The binder covered a mixed surface on its target, the UPF0301 protein ASG49_10270 from Nocardioidaceae: acidic side chains on strands and loops, set around a smaller nonpolar patch. The binder was a minibinder of 73 residues. Both the structures and the binding effects described here were computed from models, and none has been tested by experiment.

Target sequence: MQPARGSLLISSATLQDPSFARSLVLVVDSDDDGSLGVILNRPSATPVGEVLSAWSDVTTAPQVLFSGGPVEGNAALALARLSGSRRPDAWQPLTPTIGVVDLDRPAEDYVGLVSAVRVYAGYAGWGAGQLDREIEEGSWHLAPAEEHDLFSTSPDTLWRQVLRRQPGAVAMLATMPEDASLN

Starting binder sequence: MRVVRARVLSGNASTPRFVDVLIDDDDLDPVSVRDNGEEYKVKEVVEIDPDDGILTVKTDDEELRLRLFGIRL

Predicted starting complex, target first:
């Protein structure tokens, strides 16, 4: 059973894959054929304005591309938060207030309709059943996504912040060292 | 020509499949699908659902149901 769109994947403290260690992944699309997600907490050094100049002013600080995952670093997608009850045209909802925006449209179409935008270069993908197996094996903890996580201005502390607010034993994992091999 | 990134919704793959869709700027028609550097002409548009980002096309080789999600930089 695939996690739904808008779910948050919290990498296990013991996950050692460099692509995903200490990462938070938002599930953007998911069904029986597989899943698509973006890593929320890995800003890059590339300003949005150098690559997508029309989108620079609408993006939320830090106004850089985020590294969304190991697949196709020269492809991009963007998430936005609605400012009110009106939706832009070309809006793919993930939650009642969060959706995927169409970067192929003028950024001006979103002005006044969204209050935050973040652009991700690259993404994560899972084939059919793959994400379910990874969750069952303990690689990911599943939680509902929170708006403030998606547009955090403190990405380098976000993984531990999210982990600490989880129930029970999962929260205790927030005390583990960043490099599990040191223990 | 606009290049949109899509996830293939065709099931049963052990690894995910992503393609580019090349769209004509003037009439907004999908012209071709680019997969691993190979380009396949769209012969028929089976379904367009812009609210869900769904595009279903036929090429000479297969019918592809696609979720459009991004752009090529």
């Amino acid at each position: 059973m695939q996690p739904a769109r808008g779910s948050l994947l919290i990498s296990s403290a013991t996950l050692q894959d460099p692509s995903f260690a200490r990462s938070l992944v938002l599930v953007v699309d998911s069904d029986d054929d597989g899943s698509l997600g973006v890593i929320l907490n890995r800003p890059s050094a590339t300003p949005v304005g150098e690559v997508l100049s029309a989108w620079s002013d609408v993006t939320t600080a830090p106004q850089v591309l985020f590294s969304g995952g190991p697949v196709e670093g020269n492809a991009a997608l963007a998430l936005a938060r609605l400012s009110g009850s009106r939706r832009p045209d070309a809006w793919q909802p993930l939650t009642p207030t969060i959706g995927v925006v169409d970067l192929d449209r003028p950024a001006e179409d979103y002005v006044g309709l969204v209050s935050a935008v973040r652009v991700y270069a690259g993404y994560a993908g899972w084939g059919a059943g793959q994400l379910d197996r990874e969750i069952e094996e303990g690689s990911w903890h599943l939680a509902p996504a929170e708006e403030h996580d998606l547009f955090s201005t403190s990405p380098d502390t976000l993984w531990r912040q999210v982990l600490r607010r989880q129930p029970g034993a999962v929260a205790m994992l927030a005390t583990m060292p960043e490099d599990a091999s040191l223990n | 020509m606009r290049v949109v990134r899509a996830r293939v919704l065709s099931g049963n793959a052990s690894t995910p499949r992503f393609v580019d869709v090349l769209i004509d700027d003037d009439d907004l028609d999908p012209v071709s699908v680019r997969d691993n550097g190979e380009e396949y002409k769209v012969k028929e548009v089976v379904e367009i659902d812009p609210d869900d980002g769904i595009l279903t096309v036929k090429t000479d080789d297969e019918e592809l149901r696609l979720r459009l999600f991004g752009i090529r930089l």

In the starting model, four binder arginines faced target acids. R2 paired with D104, R5 with E72, R7 with D29 and D31, and R67 with D29, although R67 also lay near the target's own R5, a like charge. R72 formed a further salt bridge with E72. Binder F18 and F69 covered the nonpolar patch around target L36 and Y123, and L73 sat against V51 and L52. The backbones of binder I71 and L73 paired with those of target A76 and N74, and the backbone of L68 hydrogen-bonded to Q92. Each step below was compared with the best design so far, called the reference, which at first was the starting binder.

Step 1 was A13->Y, in a binder loop at the edge of the interface. With this replacement, the binder was predicted to grip the target about as well as before. A13 had met the target only through a backbone-to-backbone hydrogen bond with A128, and Y13 kept that bond. The larger aromatic ring added no steady contact of its own, which probably explains the small effect. The reference stayed as it was.

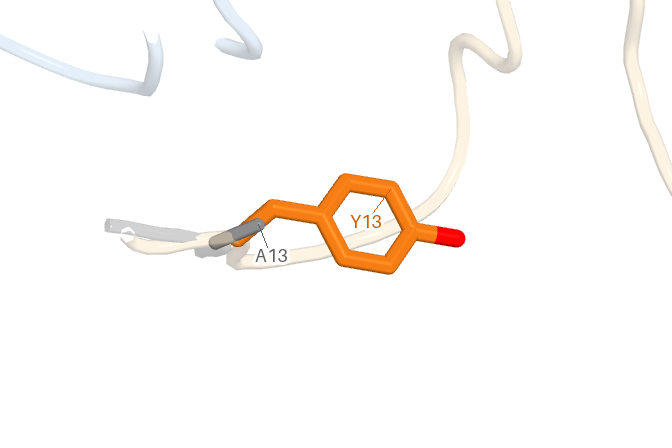
Close-up of A13->Y, with the old side chain in gray and the new one in orange; no target residue, which would be blue, lies close enough to be drawn. Dashes in these pictures mark polar contacts in a single prediction; the discussion ignores those that don't recur across predictions.

Step 2 combined R2->K on the first binder strand with F69->Y on the last. After these two replacements, the binder likely bound far more loosely, by the model's estimate. R2 had held a salt bridge with target D104, and F69 had rested on L36, L77 and Y123. The variant gave no reliable placement on the target, so there were no new contacts to compare. One possible reason is that tyrosine brought a polar hydroxyl to a largely nonpolar site, but the two changes were not separated. The reference was kept.

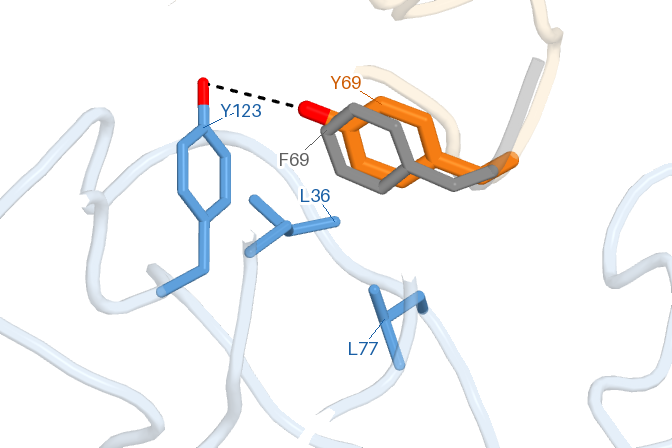
Close-up of F69->Y, with target residues L36, L77 and Y123.

Step 3 was R5->H, on the first binder strand. The model said this replacement strengthened the interface with the target. Binder R5 had formed a salt bridge with E72, touched A75 and hydrogen-bonded to Y123. H5 gave up the salt bridge but stayed against E72 and A75, kept the hydrogen bond to Y123 and added direct packing on that residue. The aromatic ring of histidine may suit the neighboring tyrosine better than arginine's flexible chain did. The design with H5 became the reference.

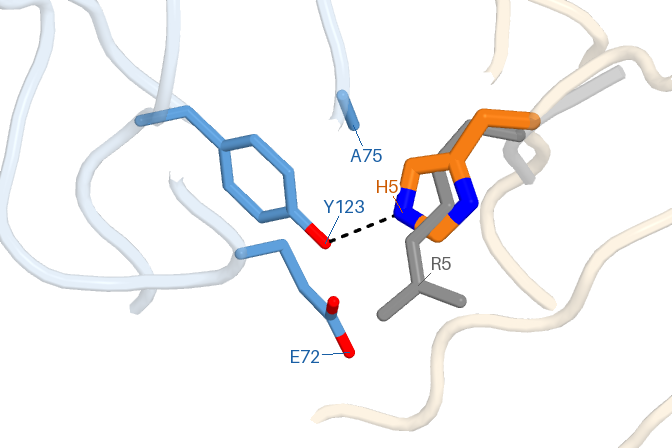
Close-up of R5->H, with target residues E72, A75 and Y123.

Step 4 was D20->K, on the second binder strand. With this replacement, the binder was predicted to grip the target far worse. D20 had made no steady contact, and K20 only grazed target A76. The whole binder shifted in the model: V3 gained contacts with D102, while R2 lost its salt bridge with D104 and V4 lost its packing on the same residue. The loss of that charge pair may have contributed, though the contacts do not show why the binder moved. The reference remained the H5 design.

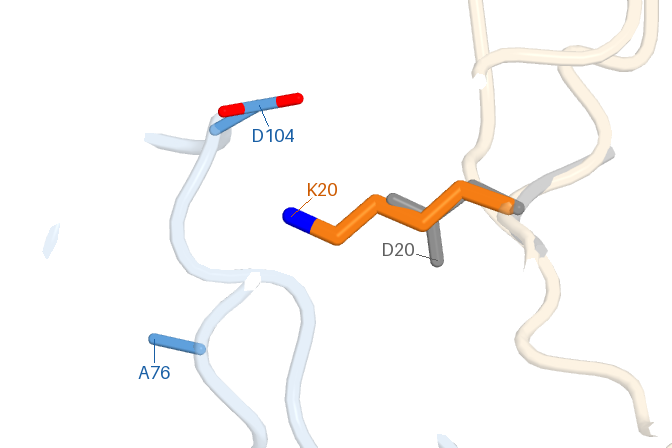
Close-up of D20->K, with the old binder laid onto the new pose and target residues A76 and D104.

Step 5 was D52->N, in a binder loop near target Q92. After this replacement, the binder likely bound as before, according to the prediction. Both D52 and N52 touched Q92 only lightly. Elsewhere, F18 gained packing on G125 and R7 lost a hydrogen bond to the backbone of G34. Removing a negative charge probably mattered little here because the side chain had no strong partner in either form. The reference did not change.

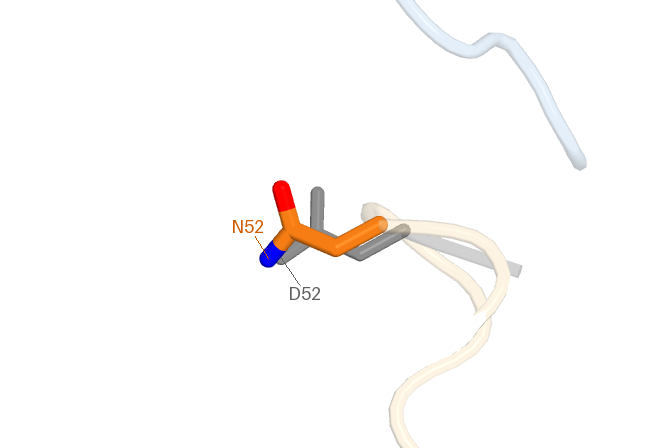
Close-up of D52->N, with no target residue close enough to be drawn.

Step 6 joined four replacements: V4->K on the first strand, P16->G on the second, and D51->N and D52->N in a loop. The model said that together they strengthened the interface with the target. V4 had only packed on D104, whereas K4 formed salt bridges with both D102 and D104, as a positive side chain can beside two acids. G16 gave up P16's packing on G125, W126 and G127, while neighboring T15 gained a hydrogen bond to D33. N51 and N52 still made only light contacts. There were losses too, among them the R2 salt bridge with D104. D52->N alone had changed little in step 5, but the other three were not separated. All four were carried forward in the new reference.

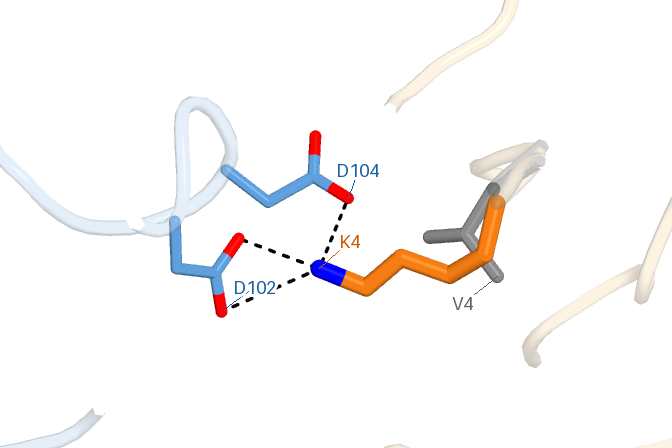
Close-up of V4->K, with target residues D102 and D104.

Step 7 was T15->K, in the loop beside the second binder strand. With this replacement, the binder was predicted to grip the target about the same. T15 had packed on target D33 and hydrogen-bonded to it; K15 kept the packing and exchanged the hydrogen bond for a salt bridge. The likely reading is that one polar interaction simply stood in for another. L73 also regained its contact with V51. The reference kept T15.

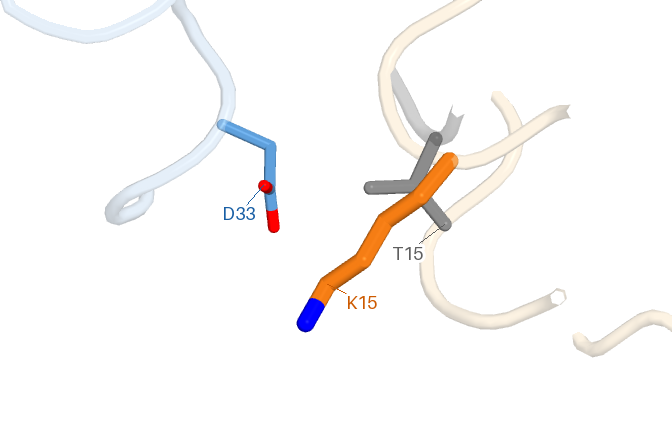
Close-up of T15->K, with target residue D33.

Step 8 was L9->I, on the first binder strand. After this replacement, the binder likely bound as before, again by prediction. L9 had brushed D29, D31 and D33, and I9 brushed only the first two. Leucine and isoleucine are similar in size and both nonpolar, so neither had much to offer these acids. T15 lost its hydrogen bond to D33 and L73 regained contact with V51, with no clear net effect. The reference was left unchanged.

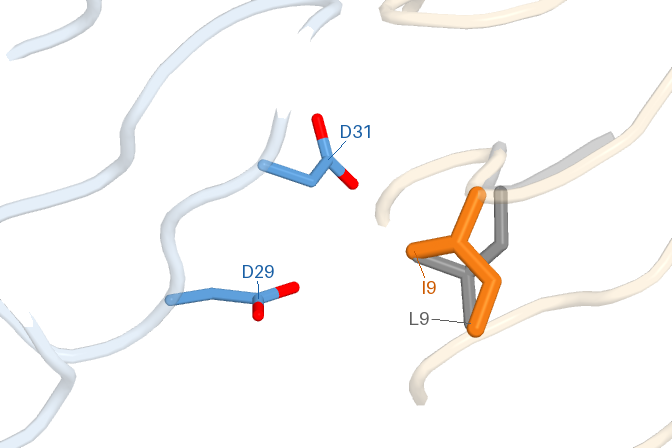
Close-up of L9->I, with target residues D29 and D31.

Step 9 paired D20->K on the second strand with G70->A on the last. The model said the pair strengthened the interface with the target. K20 now formed a salt bridge with E72, a contact absent when the same lysine was tried alone in step 4. G70 had barely touched A76 and L77, while A70 packed on A75 and L77, its methyl group adding a little nonpolar surface. P50 also gained packing on A90, although H5 lost its contacts with Y123. The earlier reference differed at several positions, so it is unclear whether A70 or that changed background made K20 acceptable. Both replacements entered the reference.

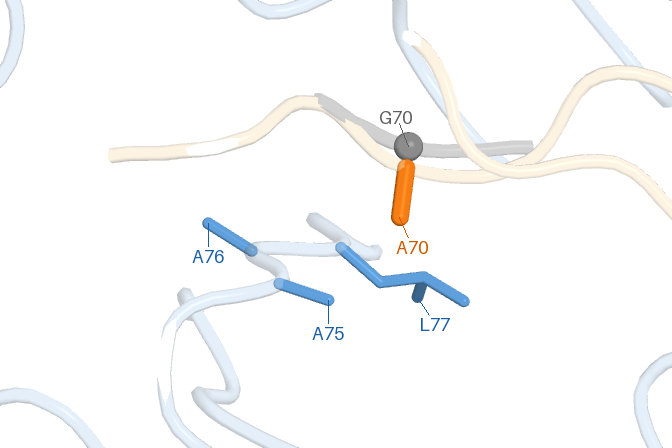
Close-up of G70->A, with target residues A75, A76 and L77.

Step 10 combined G16->R on the second strand with A70->M on the last. With these replacements, the binder was predicted to grip the target far worse. R16 found no steady partner, though neighboring R17 moved against D33. M70 touched more of the target than A70 had, reaching A76, G122 and Y123 as well as A75 and L77. Meanwhile T15 lost D33, F18 lost G125 and P50 lost A90. The longer methionine may have crowded this site, but the contacts do not settle it, and neither change was tested alone. The reference kept G16 and A70.

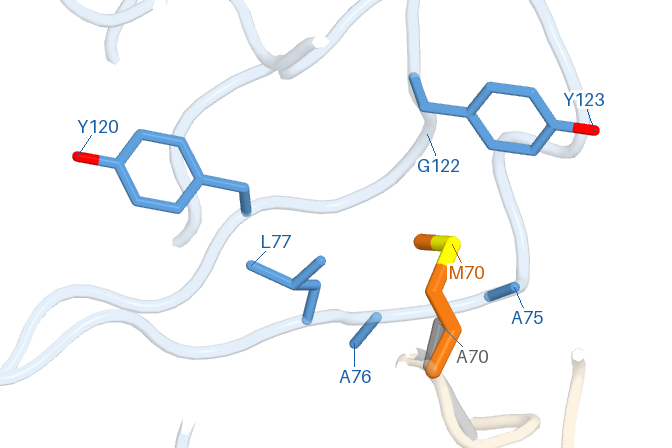
Close-up of A70->M, with target residues A75, A76, L77, Y120, G122 and Y123.

Step 11 made four replacements: H5->R on the first strand, G53->I on the sixth, and R67->K and A70->Q on the last. After them, the binder likely bound far more loosely, in the model's estimate. H5 and A70 had both packed on A75, R67 had paired with D29, and G53 had only grazed Q92. The variant had no dependable pose, so its contacts could not be read. The polar glutamine may have fitted poorly beside A75 and L77, but the four effects cannot be told apart. The reference stood.

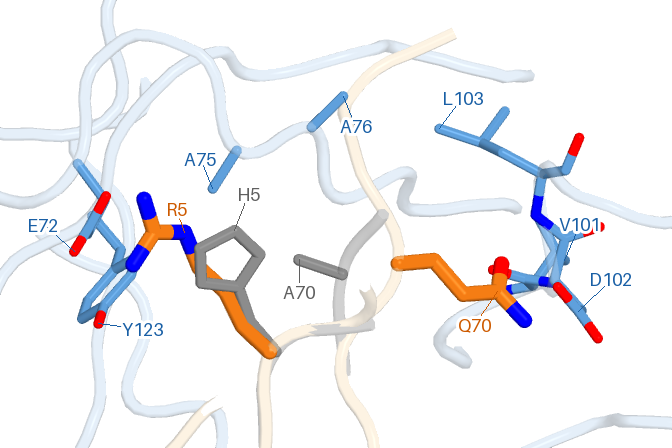
Close-up of H5->R and A70->Q, with the variant laid onto the earlier design's pose and target residues E72, A75, A76, V101, D102, L103 and Y123.

Step 12 was L68->H, on the last binder strand. The model said this replacement greatly weakened the interface with the target. The backbone of L68 had hydrogen-bonded to Q92. In the variant that bond was gone, H68 hydrogen-bonded to E72 instead, and the binder sat in a different pose. Histidine's polar ring may have favored this other arrangement over the original one. The reference kept L68.

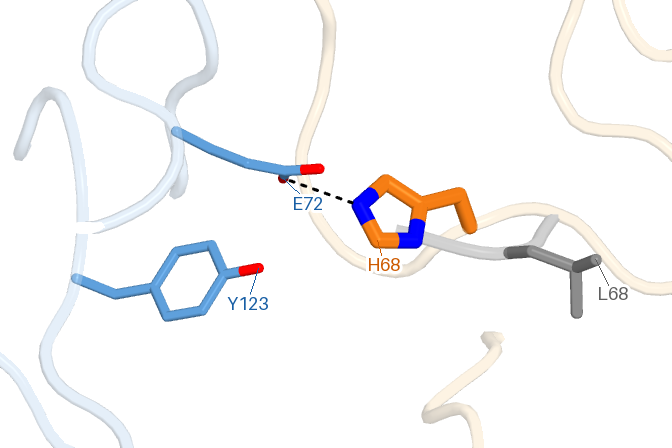
Close-up of L68->H, with the old binder laid onto the new pose and target residues E72 and Y123.

Step 13 was P50->V, in the loop that faces target A90. With this replacement, the binder was predicted to grip the target about the same. P50 and V50 both packed on A90. The two side chains are compact and nonpolar, which probably made them interchangeable against a small alanine. The reference retained P50.

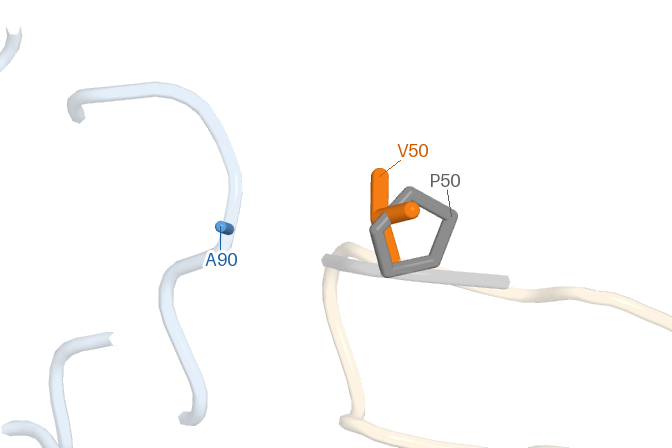
Close-up of P50->V, with target residue A90.

Step 14 brought together R7->K on the first strand, K20->H on the second, N52->P in a loop and L73->F near the end of the chain. After these replacements, the binder likely bound more loosely, by prediction. R7 had paired with D29 and D31; K7 kept only the D31 salt bridge. H20 replaced the salt bridge with E72 by a hydrogen bond. F73 reached L65, A75 and A121 but lost L52, and P52 made the same light contacts as N52. Weaker charge pairing is a plausible reason, though no single change can be blamed. The reference was not altered.

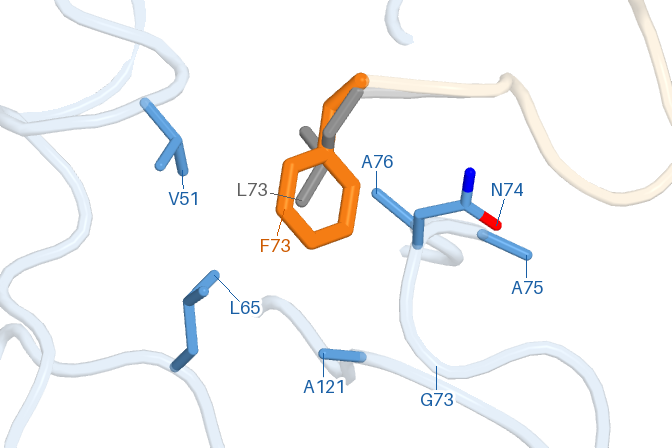
Close-up of L73->F, with target residues V51, L65, G73, N74, A75, A76 and A121.

Step 15 combined L9->N on the first strand, F18->Y on the second, and R67->N and I71->V on the last. The model said the set greatly weakened the interface with the target. N67 exchanged the salt bridge with D29 for hydrogen bonds to D29 and Q92. Y18 kept L36 and Y123, lost G125 and gained a hydrogen bond to the backbone of S35. V71 held all of I71's contacts, and N9 only grazed D31. Losing the positive charge at 67 may have contributed, but the changes came together. The reference was kept.

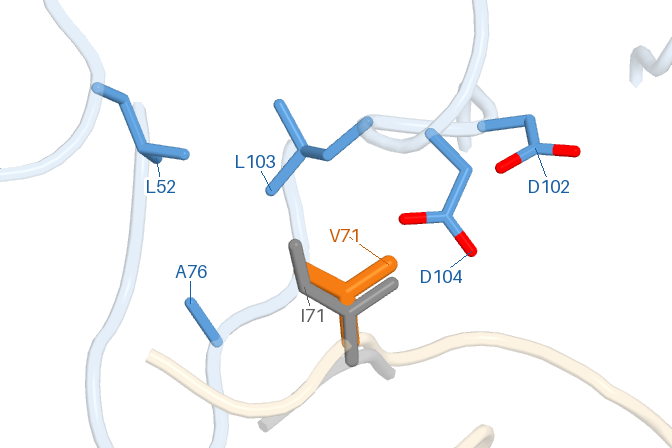
Close-up of I71->V, with target residues L52, A76, D102, L103 and D104.

Step 16 paired L68->I on the last strand with L73->I in the loop after it. With these replacements, the binder was predicted to grip the target about the same. I68 kept the backbone hydrogen bond to Q92, and I73 kept every contact of L73, including V51 and L52. Similar size and nonpolar character probably explain the match. K4 lost its salt bridge with D102, without a visible penalty. The reference remained in place.

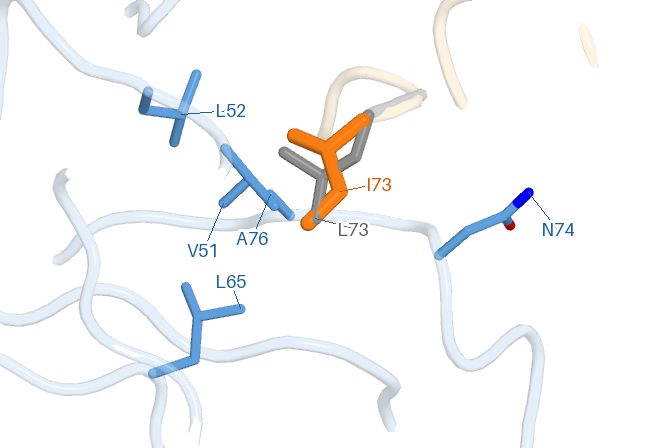
Close-up of L73->I, with target residues V51, L52, L65, N74 and A76.

Step 17 combined K4->M and R7->W on the first strand with P50->L and L73->F in loops. After these replacements, the binder likely bound far more loosely, the model estimated. M4 lost the salt bridges with D102 and D104, and W7 left D29 and D31 for a stretch from A90 to Q92 and from V100 to D102. L50 lost A90, F73 again gave up L52, and the pose shifted. Removing two positive charges from an acidic surface is a likely factor, although the individual effects remain unknown. The reference was unchanged.

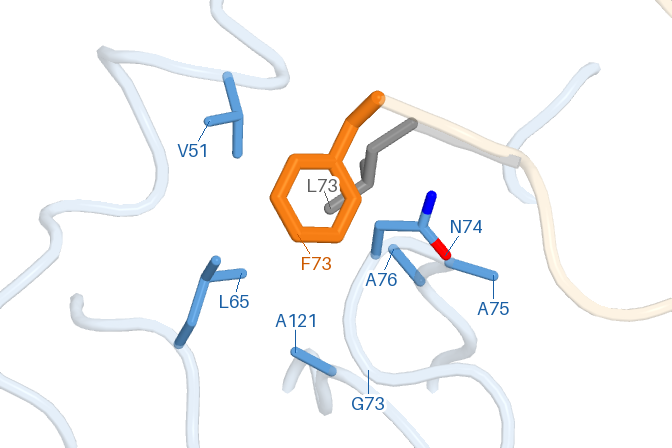
Close-up of L73->F, with target residues V51, L65, G73, N74, A75, A76 and A121.

The best design overall was therefore the one from step 9, predicted to bind far better than the starting binder. It carried K4, H5, G16, K20, N51, N52 and A70.

Final binder sequence: MRVKHARVLSGNASTGRFVKVLIDDDDLDPVSVRDNGEEYKVKEVVEIDPNNGILTVKTDDEELRLRLFAIRL

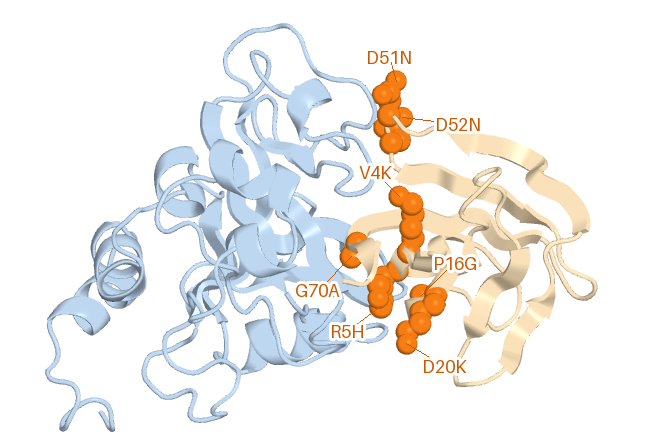
The whole final complex, with the target in pale blue, the binder in pale orange and the side chains that differ from the start as orange spheres.

The predictions favor a binder that sets positive side chains against this target's acids: R2 toward D104, K4 toward D102 and D104, R7 toward D29 and D31, K20 toward E72, and R67 toward D29. Neutral replacements at 4, 7 and 67 appeared only in sets that fared far worse, so their separate costs are unknown. K20 depended on its setting, failing alone in an earlier reference and succeeding later alongside A70. Position 5 was the clearest exception to the charge rule, since histidine alone was predicted to beat arginine.

The nonpolar patch calls for aromatic side chains at F18 and F69, facing L36 and Y123; tyrosine at either position came only in sets that did far worse. A small alanine at 70 is favored over methionine or glutamine, with the caution that neither was tested alone. Positions 68 and 73 accepted isoleucine in place of leucine, and position 50 accepted valine in place of proline. Histidine at 68 is best avoided, having done badly by itself, while phenylalanine at 73 is doubtful, having appeared only in weakened sets. Positions 9, 13, 15 and 52 each tolerated a single replacement with little predicted change, so they offer less to gain than the charged and nonpolar centers of the interface.